# Mutating an antibody Fv against a Pseudomonas acyl dehydratase

The target, an acyl dehydratase from Pseudomonas: MPLIEIGQALPERQYSPGTVQLFLYNAAIWNAHRIHYDLAYARESEGHPALLVDGPLQGDWLTQLLYDWMADADELVAFEYSNRRAAYVGDVFTAKGEIQAVEGNCITLLLQLVNQQGQATTVGRATVRKA

The starting Fv, with heavy (HC) and light (LC) chains each numbered sequentially: VH: QVQLVQSGAEVKKPGASVKVSCKASGYTFTLFSMNWVRQAPRQGLEWMGMIKTKDGKTRYAQKFKDRVTMTRDTSTSTVYMELSSLRSEDTAVYYCAYTVSSDGDLDFDYWGQGTLVTVSS VL: DIVMTQTPLSLSVTPGQPASISCRSSESLLDKPWFDDLYWYLHKPGQPPQLLIYKNVFRWSGVPDRFSGSGSGTDFTLKISRVEAEDVGVYYCMQHKTSPITFGGGTKVEIK

Predicted complex (target, then binder):
């Protein structure tokens, strides 16, 4: 039987988004904000060093981390995230998870998306019900 | 790499004013807010207020609102904190600290090295 | 203003033994999304304060895993599973759910 322990880390995932991915993502979610595709605007009007990765895309990456760990019959009961820091095109992100609590068949997980400097750009919390 | 470099130690008499500077580098100065926190000898940390570097708007702790003025100079990426009508109780190390969130989700990621201000007769 | 109360005021700990620091807030720090706006700092003499834990449960970059935060709402705990010489200093909890930002009174950790 697999053992579920508090403090156990999930298998990590890495992401390195490009401008084509952001273009397609923004089209899919109807997000036309120029910081995601107009570098001159992002730099000159808003002072960012690069194009910004969408907040919801970062949330989606954390759910992918969860679904990689979950069995097919498991249920994602709750998922919340909060964007902490700007995420930029050109950065490399690592999605990380850790088991926080186990109550019966419900597992609570803490999630982070960290850049190559170890700084969290997005944090999350999830509850998974094991089948 | 983010750096916050503060001006040097100062010795002041009661009733004088002090102006401490905090020069930022390693990030776009106008994206975030700058905070000032002090610690008097044998005391805890005390938040004094903050300034939004983009537009210069300030929010001061009630204890200091009549004596503190925070300003910034975007051309030099520098924030200033001026405390007037100094008392011996104002002897403390003064820190600048910035937050990476502009939406009220504050945590002090980076701190200046601190500036000792001594108020004595 | 939200009052932050820390206990104990000081700890004297044998190296390698655990330490536990309590922080209580006068109001709930739970915020949306579902995280507490509670932070832990370590202040070593001659250095600026350093962030250890943000949003109660997340370790900041470079913070060893012997540090952990727990609790929710109004009652919070910082635990050091094995105290090392480099952990000496004064620990502060901080809230930023509401302005003004407020700190706990501090807990001094020393090695026996």
């Amino acid at each position: 039987m697999p053992l579920i322990e508090i403090g156990q880390a999930l298998p990590e995932r890495q992401y390195s988004p490009g401008t084509v991915q952001l273009f397609l993502y923004n089209a899919a979610i109807w997000n036309a904000h120029r910081i995601h595709y107009d570098l001159a605007y992002a730099r000159e009007s808003e002072g960012h060093p690069a194009l910004l990765v969408d907040g919801p895309l970062q949330g989606d990456w954390l759910t992918q981390l969860l679904y990689d760990w979950m069995a097919d019959a498991d249920e994602l009961v709750a998922f919340e995230y909060s964007n902490r820091r700007a995420a930029y095109v050109g950065d490399v992100f690592t999605a990380k998870g850790e088991i926080q609590a186990v109550e019966g068949n419900c597992i609570t997980l803490l999630l982070q998306l960290v850049n190559q400097q170890g700084q969290a750009t997005t944090v999350g919390r999830a509850t998974v019900r094991k089948a | 790499q983010v750096q916050l470099v503060q001006s040097g130690a100062e010795v002041k008499k009661p009733g004088a004013s002090v102006k401490v500077s905090c020069k930022a580098s390693g990030y776009t100065f106008t994206l975030f807010s700058m905070n000032w926190v002090r610690q008097a000898p044998r005391q805890g940390l005390e938040w004094m207020g903050m300034i939004k570097t983009k537009d210069g708007k300030t929010r001061y702790a009630q204890k200091f609102k009549d004596r503190v003025t925070m300003t910034r100079d975007t051309s030099t990426s520098t924030v200033y904190m001026e405390l007037s009508s100094l008392r011996s109780e104002d002897t403390a190390v003064y820190y600048c600290a910035y937050t990476v969130s502009s939406d009220g989700d504050l945590d002090f990621d980076y701190w200046g090295q601190g500036t000792l201000v001594t108020v004595s007769s | 203003d939200i009052v932050m109360t820390q206990t104990p005021l000081s700890l004297s700990v044998t190296p390698g033994q655990p330490a536990s620091i309590s922080c209580r807030s006068s109001e709930s720090l739970l915020d949306k999304p579902w995280f507490d706006d509670l932070y832990w700092y370590l202040h070593k003499p001659g250095q600026p304060p350093q962030l250890l834990i943000y949003k109660n449960v997340f370790r900041w970059s470079g913070v060893p895993d012997r540090f952990s935060g727990s609790g929710s709402g109004t009652d919070f705990t910082l635990k050091i599973s094995r105290v090392e010489a480099e952990d000496v200093g004064v620990y502060y909890c901080m809230q930023h759910k509401t302005s003004p930002i407020t700190f706990g009174g501090g807990t001094k950790v020393e090695i026996k």

All structures and binding changes here were computed, and none was checked by experiment.

## Trial 1: HC D109L

HC D109, in CDR-H3, formed a salt bridge with target R85. With D109L, the binder's predicted hold on the target loosened. The leucine could not be placed reliably, but losing the charge that paired with the arginine was the likely cost. The starting design remained the template.

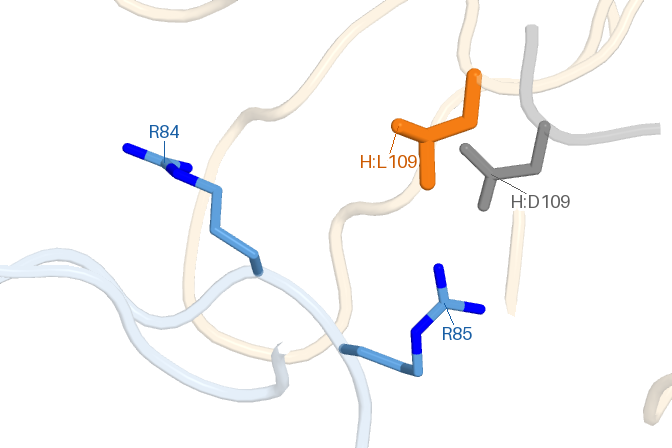
HC D109L near target R84 and R85, with the old side chain gray, the new one orange and target residues blue. Throughout, dashed lines are the polar contacts of just the one model drawn; the discussion ignores those that don't recur across predictions.

## Trial 2: LC P33K

LC P33, in CDR-L1, only grazed target E80. Carrying P33K, the binder was predicted to bind far better than the template. The lysine hydrogen-bonded to the backbone of target Y81 and lay against S82, although LC W34 stopped packing against target E80. A long side chain with a donor at its tip probably reached a strand that proline could not. P33K joined the template.

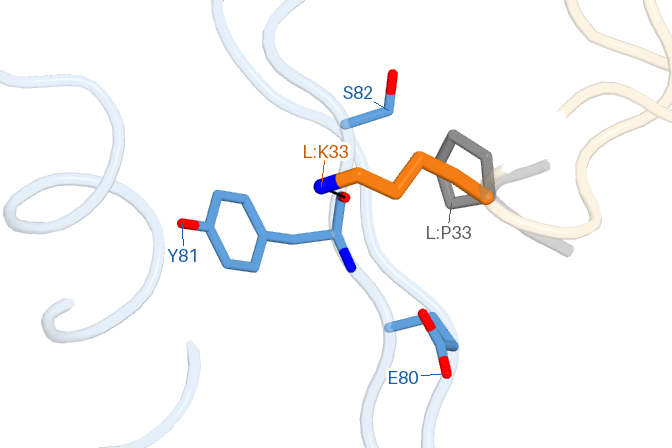
LC P33K beside target E80, Y81 and S82.

## Trial 3: LC W60E

LC W60, in CDR-L2, rested against target Q119. The predicted verdict on W60E was an improvement. The glutamate formed a salt bridge with target R84, suggesting that charge pairing was worth more here than aromatic bulk. Elsewhere, HC T28 and D103 gained contacts with target G47 and N83, respectively, while some LC packing was lost. W60E was carried forward.

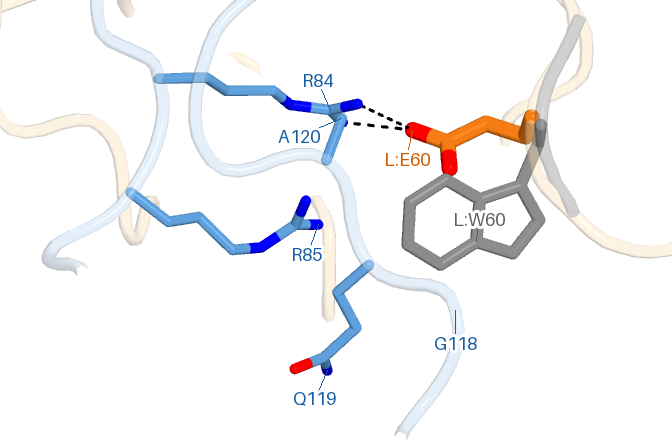
LC W60E with target R84, R85 and Q119.

## Trial 4: LC F58I

LC F58, in CDR-L2, lay across target L110, Q112 and V123. With F58I, the modelled grip weakened. Isoleucine kept the latter two contacts but lost L110, and LC K33 lost its bond to the target backbone. The smaller, branched side chain may have covered these strands less well than a flat ring. The template kept F58.

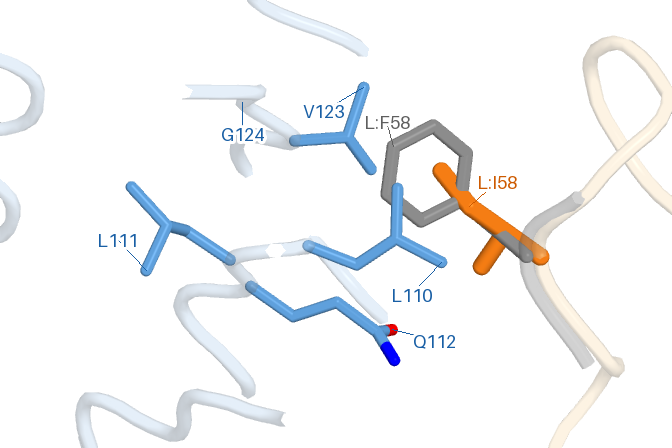
LC F58I against target L110, Q112 and V123.

## Trial 5: HC D103L/LC F35K

HC D103, in CDR-H3, touched target N83 and hydrogen-bonded to its backbone. LC F35, in CDR-L1, covered target E80, Y81, S82 and G124. Carrying both mutations, the binder fell behind the template in predicted binding.

The leucine made no lasting contact, and the lysine touched only target S82. LC W34 picked up nearby packing, while LC K33 lost its backbone bond. Both mutated sites gave up contacts, so neither could be blamed alone. The pair was dropped.

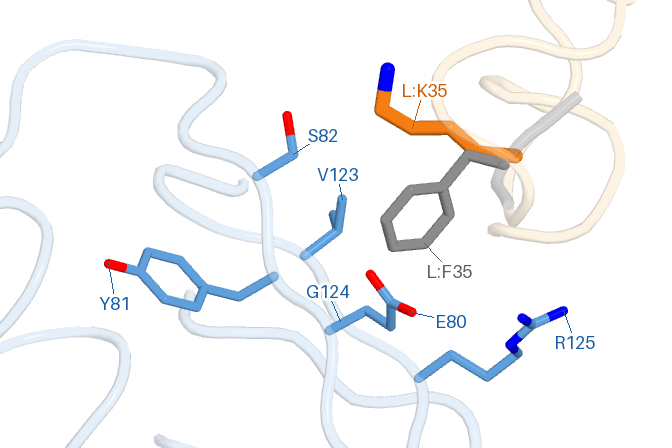
LC F35K near target E80, Y81, S82 and G124.

## Trial 6: LC F35D

This trial changed only LC F35, the ring over target E80 to S82 and G124. In the predictions, F35D was a setback. Aspartate hardly reached target S82, and the LC K33 backbone bond disappeared, though LC W34 gained contacts. Placing a negative charge near target E80 was a plausible penalty. The template was unchanged.

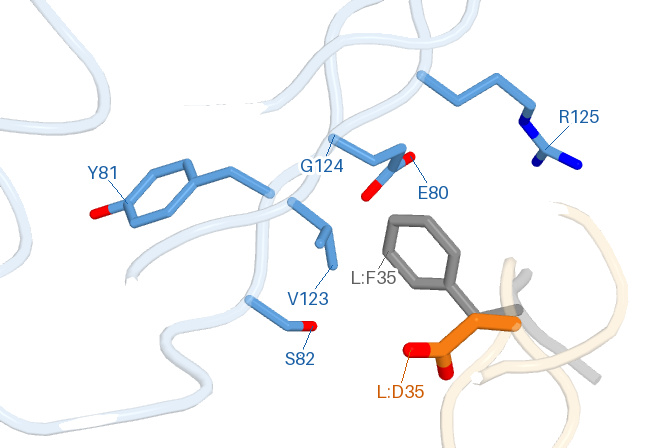
LC F35D near target E80, Y81, S82 and G124.

## Trial 7: LC F58L

Leucine replaced the LC F58 ring that contacted target L110, Q112 and V123. With F58L, the computed hold loosened sharply. Leucine still touched the same residues, so the local contacts did not explain so large a drop. Losses elsewhere, including the LC K33 backbone bond and LC F35 packing against target E80, may have contributed. F58 stayed.

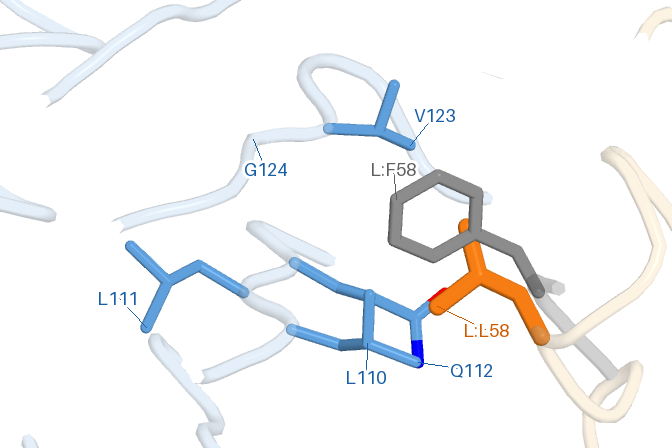
LC F58L against target L110, Q112 and V123.

## Trial 8: LC F35W

LC F35, seated on target E80 to S82 and G124, became a larger aromatic. Carrying F35W, the binder was predicted to bind less well than the template. Tryptophan kept those contacts and added target V123, but LC K33 lost its backbone bond. The extra bulk may have shifted the loop unfavorably, and the mutation was not kept.

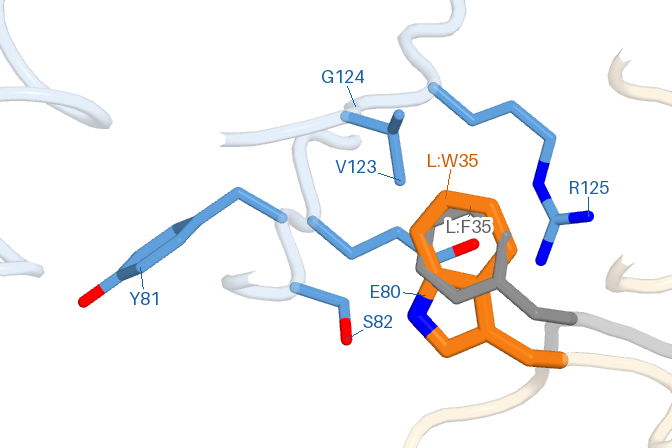
LC F35W with target E80, Y81, S82, V123 and G124.

## Trial 9: HC D103Y

HC D103 met target N83 through packing and a hydrogen bond to its backbone. D103Y came out as a neutral change in predicted binding. Tyrosine gave up the bond but spread over target N83, R85 and A86, so added packing may have offset the polar loss. The template retained D103.

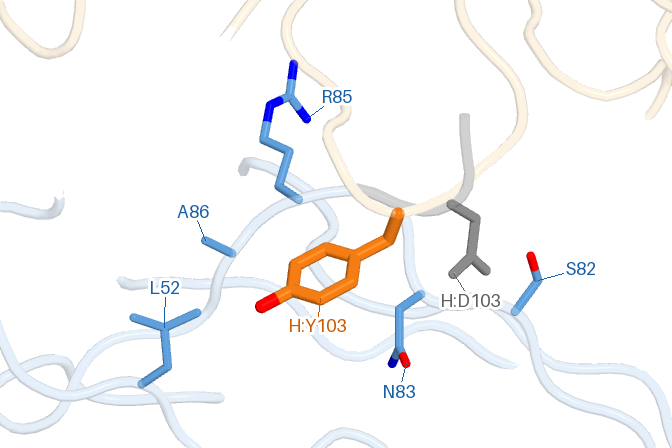
HC D103Y beside target N83, R85 and A86.

## Trial 10: LC F35I

Isoleucine took the place of LC F35, which spanned target E80 to S82 and G124. With F35I, the predicted hold was essentially unchanged. Isoleucine only brushed target V123, but LC W34 gained packing against target Y81 and V123, perhaps compensating. The LC K33 backbone bond vanished here too, so its loss alone could not explain the other results at position 35. F35 stayed in the template.

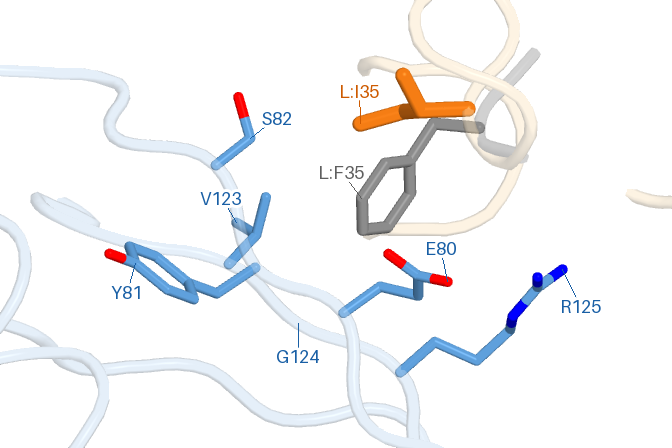
LC F35I near target E80, Y81, S82 and V123.

## Trial 11: LC S61K

LC S61, in CDR-L2, made only glancing contact with target G118. Carrying S61K, the binder roughly matched the template in computed binding. Lysine lay along target Q117 and G118 and hydrogen-bonded to the Q117 backbone. The cost of ordering a flexible side chain against a loop may have cancelled that gain. S61K was left out.

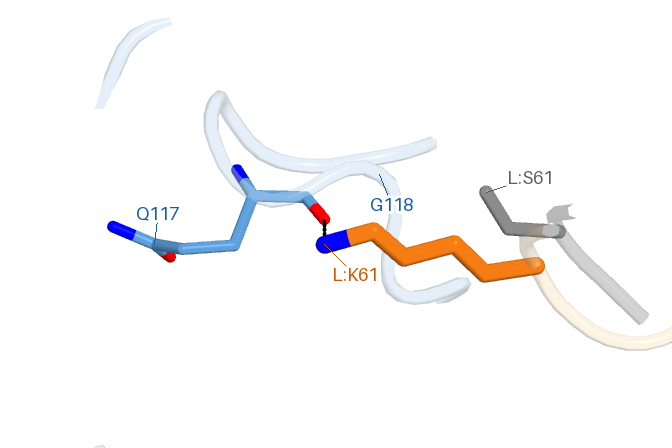
LC S61K beside target Q117 and G118.

## Trial 12: HC V100E/S102V

In CDR-H3, HC V100 leaned on target R85, and HC S102 shared a backbone-to-backbone hydrogen bond with target R84. The prediction for V100E/S102V was an improvement.

The glutamate formed a salt bridge with target R85. The valine preserved the backbone bond and added packing against target N83, R85 and A86. Charge pairing and a fuller fit could both have helped, but neither mutation was tried alone. Both entered the template.

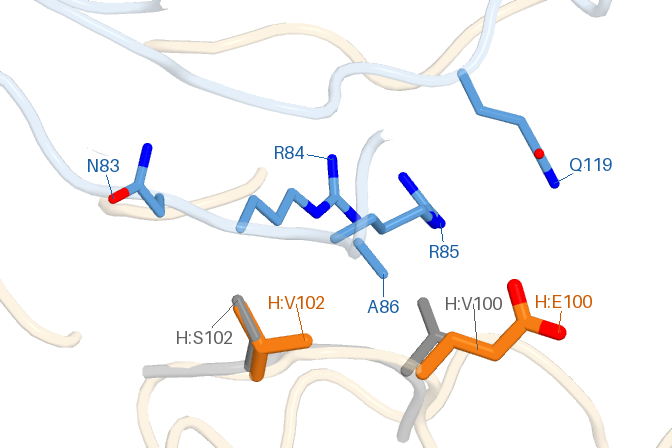
HC V100E/S102V with target N83, R84, R85 and A86.

## Trial 13: LC K33R

In this template, LC K33 rested on target E80 and hydrogen-bonded to the Y81 backbone. With K33R, the modelled grip stayed about the same. Arginine reproduced both interactions, consistent with either long, positive side chain filling the role. Lysine was retained.

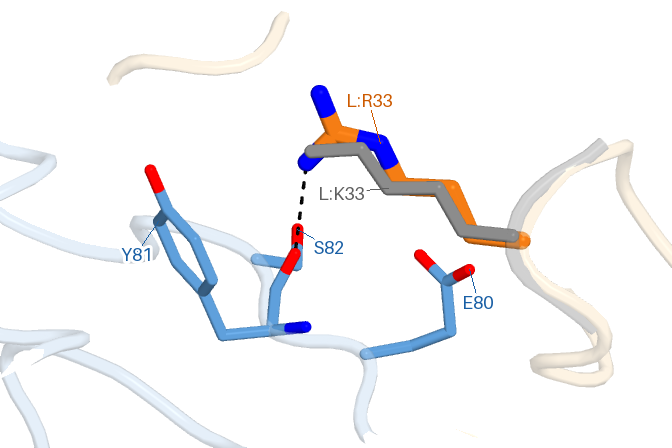
LC K33R beside target E80, Y81 and S82.

## Trial 14: LC F58I

F58I was tried on the updated template, where LC F58 still covered target L110, Q112 and V123. Carrying it, the binder was again impaired in predicted binding. This time isoleucine kept all those partners, while LC F35 lost its packing against target E80, Y81 and S82. Every substitution at position 58 cost some CDR-L1 contacts, hinting that the ring helped seat the light chain. F58 was kept.

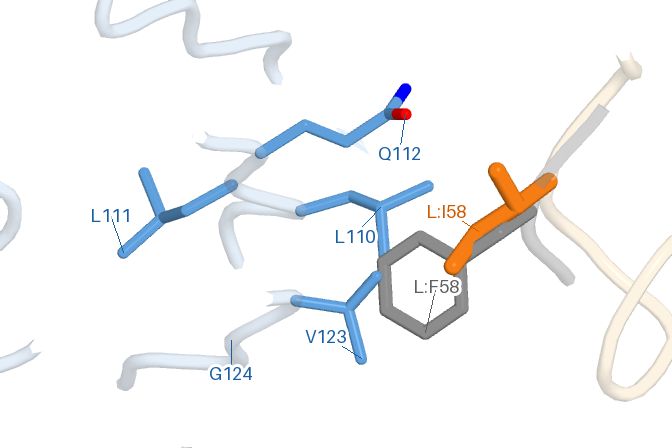
LC F58I with target L110, Q112 and V123.

## The resulting design

The best design combined HC V100E/S102V with LC P33K/W60E and was predicted to bind far better than the start.

Its sequence: VH: QVQLVQSGAEVKKPGASVKVSCKASGYTFTLFSMNWVRQAPRQGLEWMGMIKTKDGKTRYAQKFKDRVTMTRDTSTSTVYMELSSLRSEDTAVYYCAYTESVDGDLDFDYWGQGTLVTVSS VL: DIVMTQTPLSLSVTPGQPASISCRSSESLLDKKWFDDLYWYLHKPGQPPQLLIYKNVFRESGVPDRFSGSGSGTDFTLKISRVEAEDVGVYYCMQHKTSPITFGGGTKVEIK

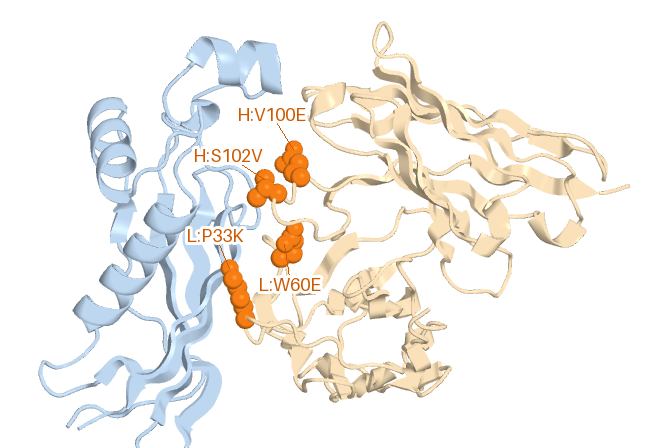
The whole final complex, with the target pale blue, the binder pale orange and side chains that differ from the start as orange spheres.

## What this target wants from a binder

The predictions favored acidic side chains around target R84 and R85, supplied by HC E100, D107 and D109 and LC E60. Valine at HC 102, tested only together with E100, packed beside them. At LC 33, they favored lysine or arginine reaching the backbone of target Y81.

Phenylalanine was preferred at LC 58, over target L110, Q112 and V123. LC 35 suited a moderately sized hydrophobe, either phenylalanine or isoleucine. Tyrosine at HC 103 and lysine at LC 61 were tolerated without predicted benefit.

The changes to avoid were replacing the HC 109 acid with leucine, swapping the LC 58 ring for a branched aliphatic, and putting aspartate or tryptophan at LC 35. Lysine there was also suspect, though it was tried only alongside HC D103L.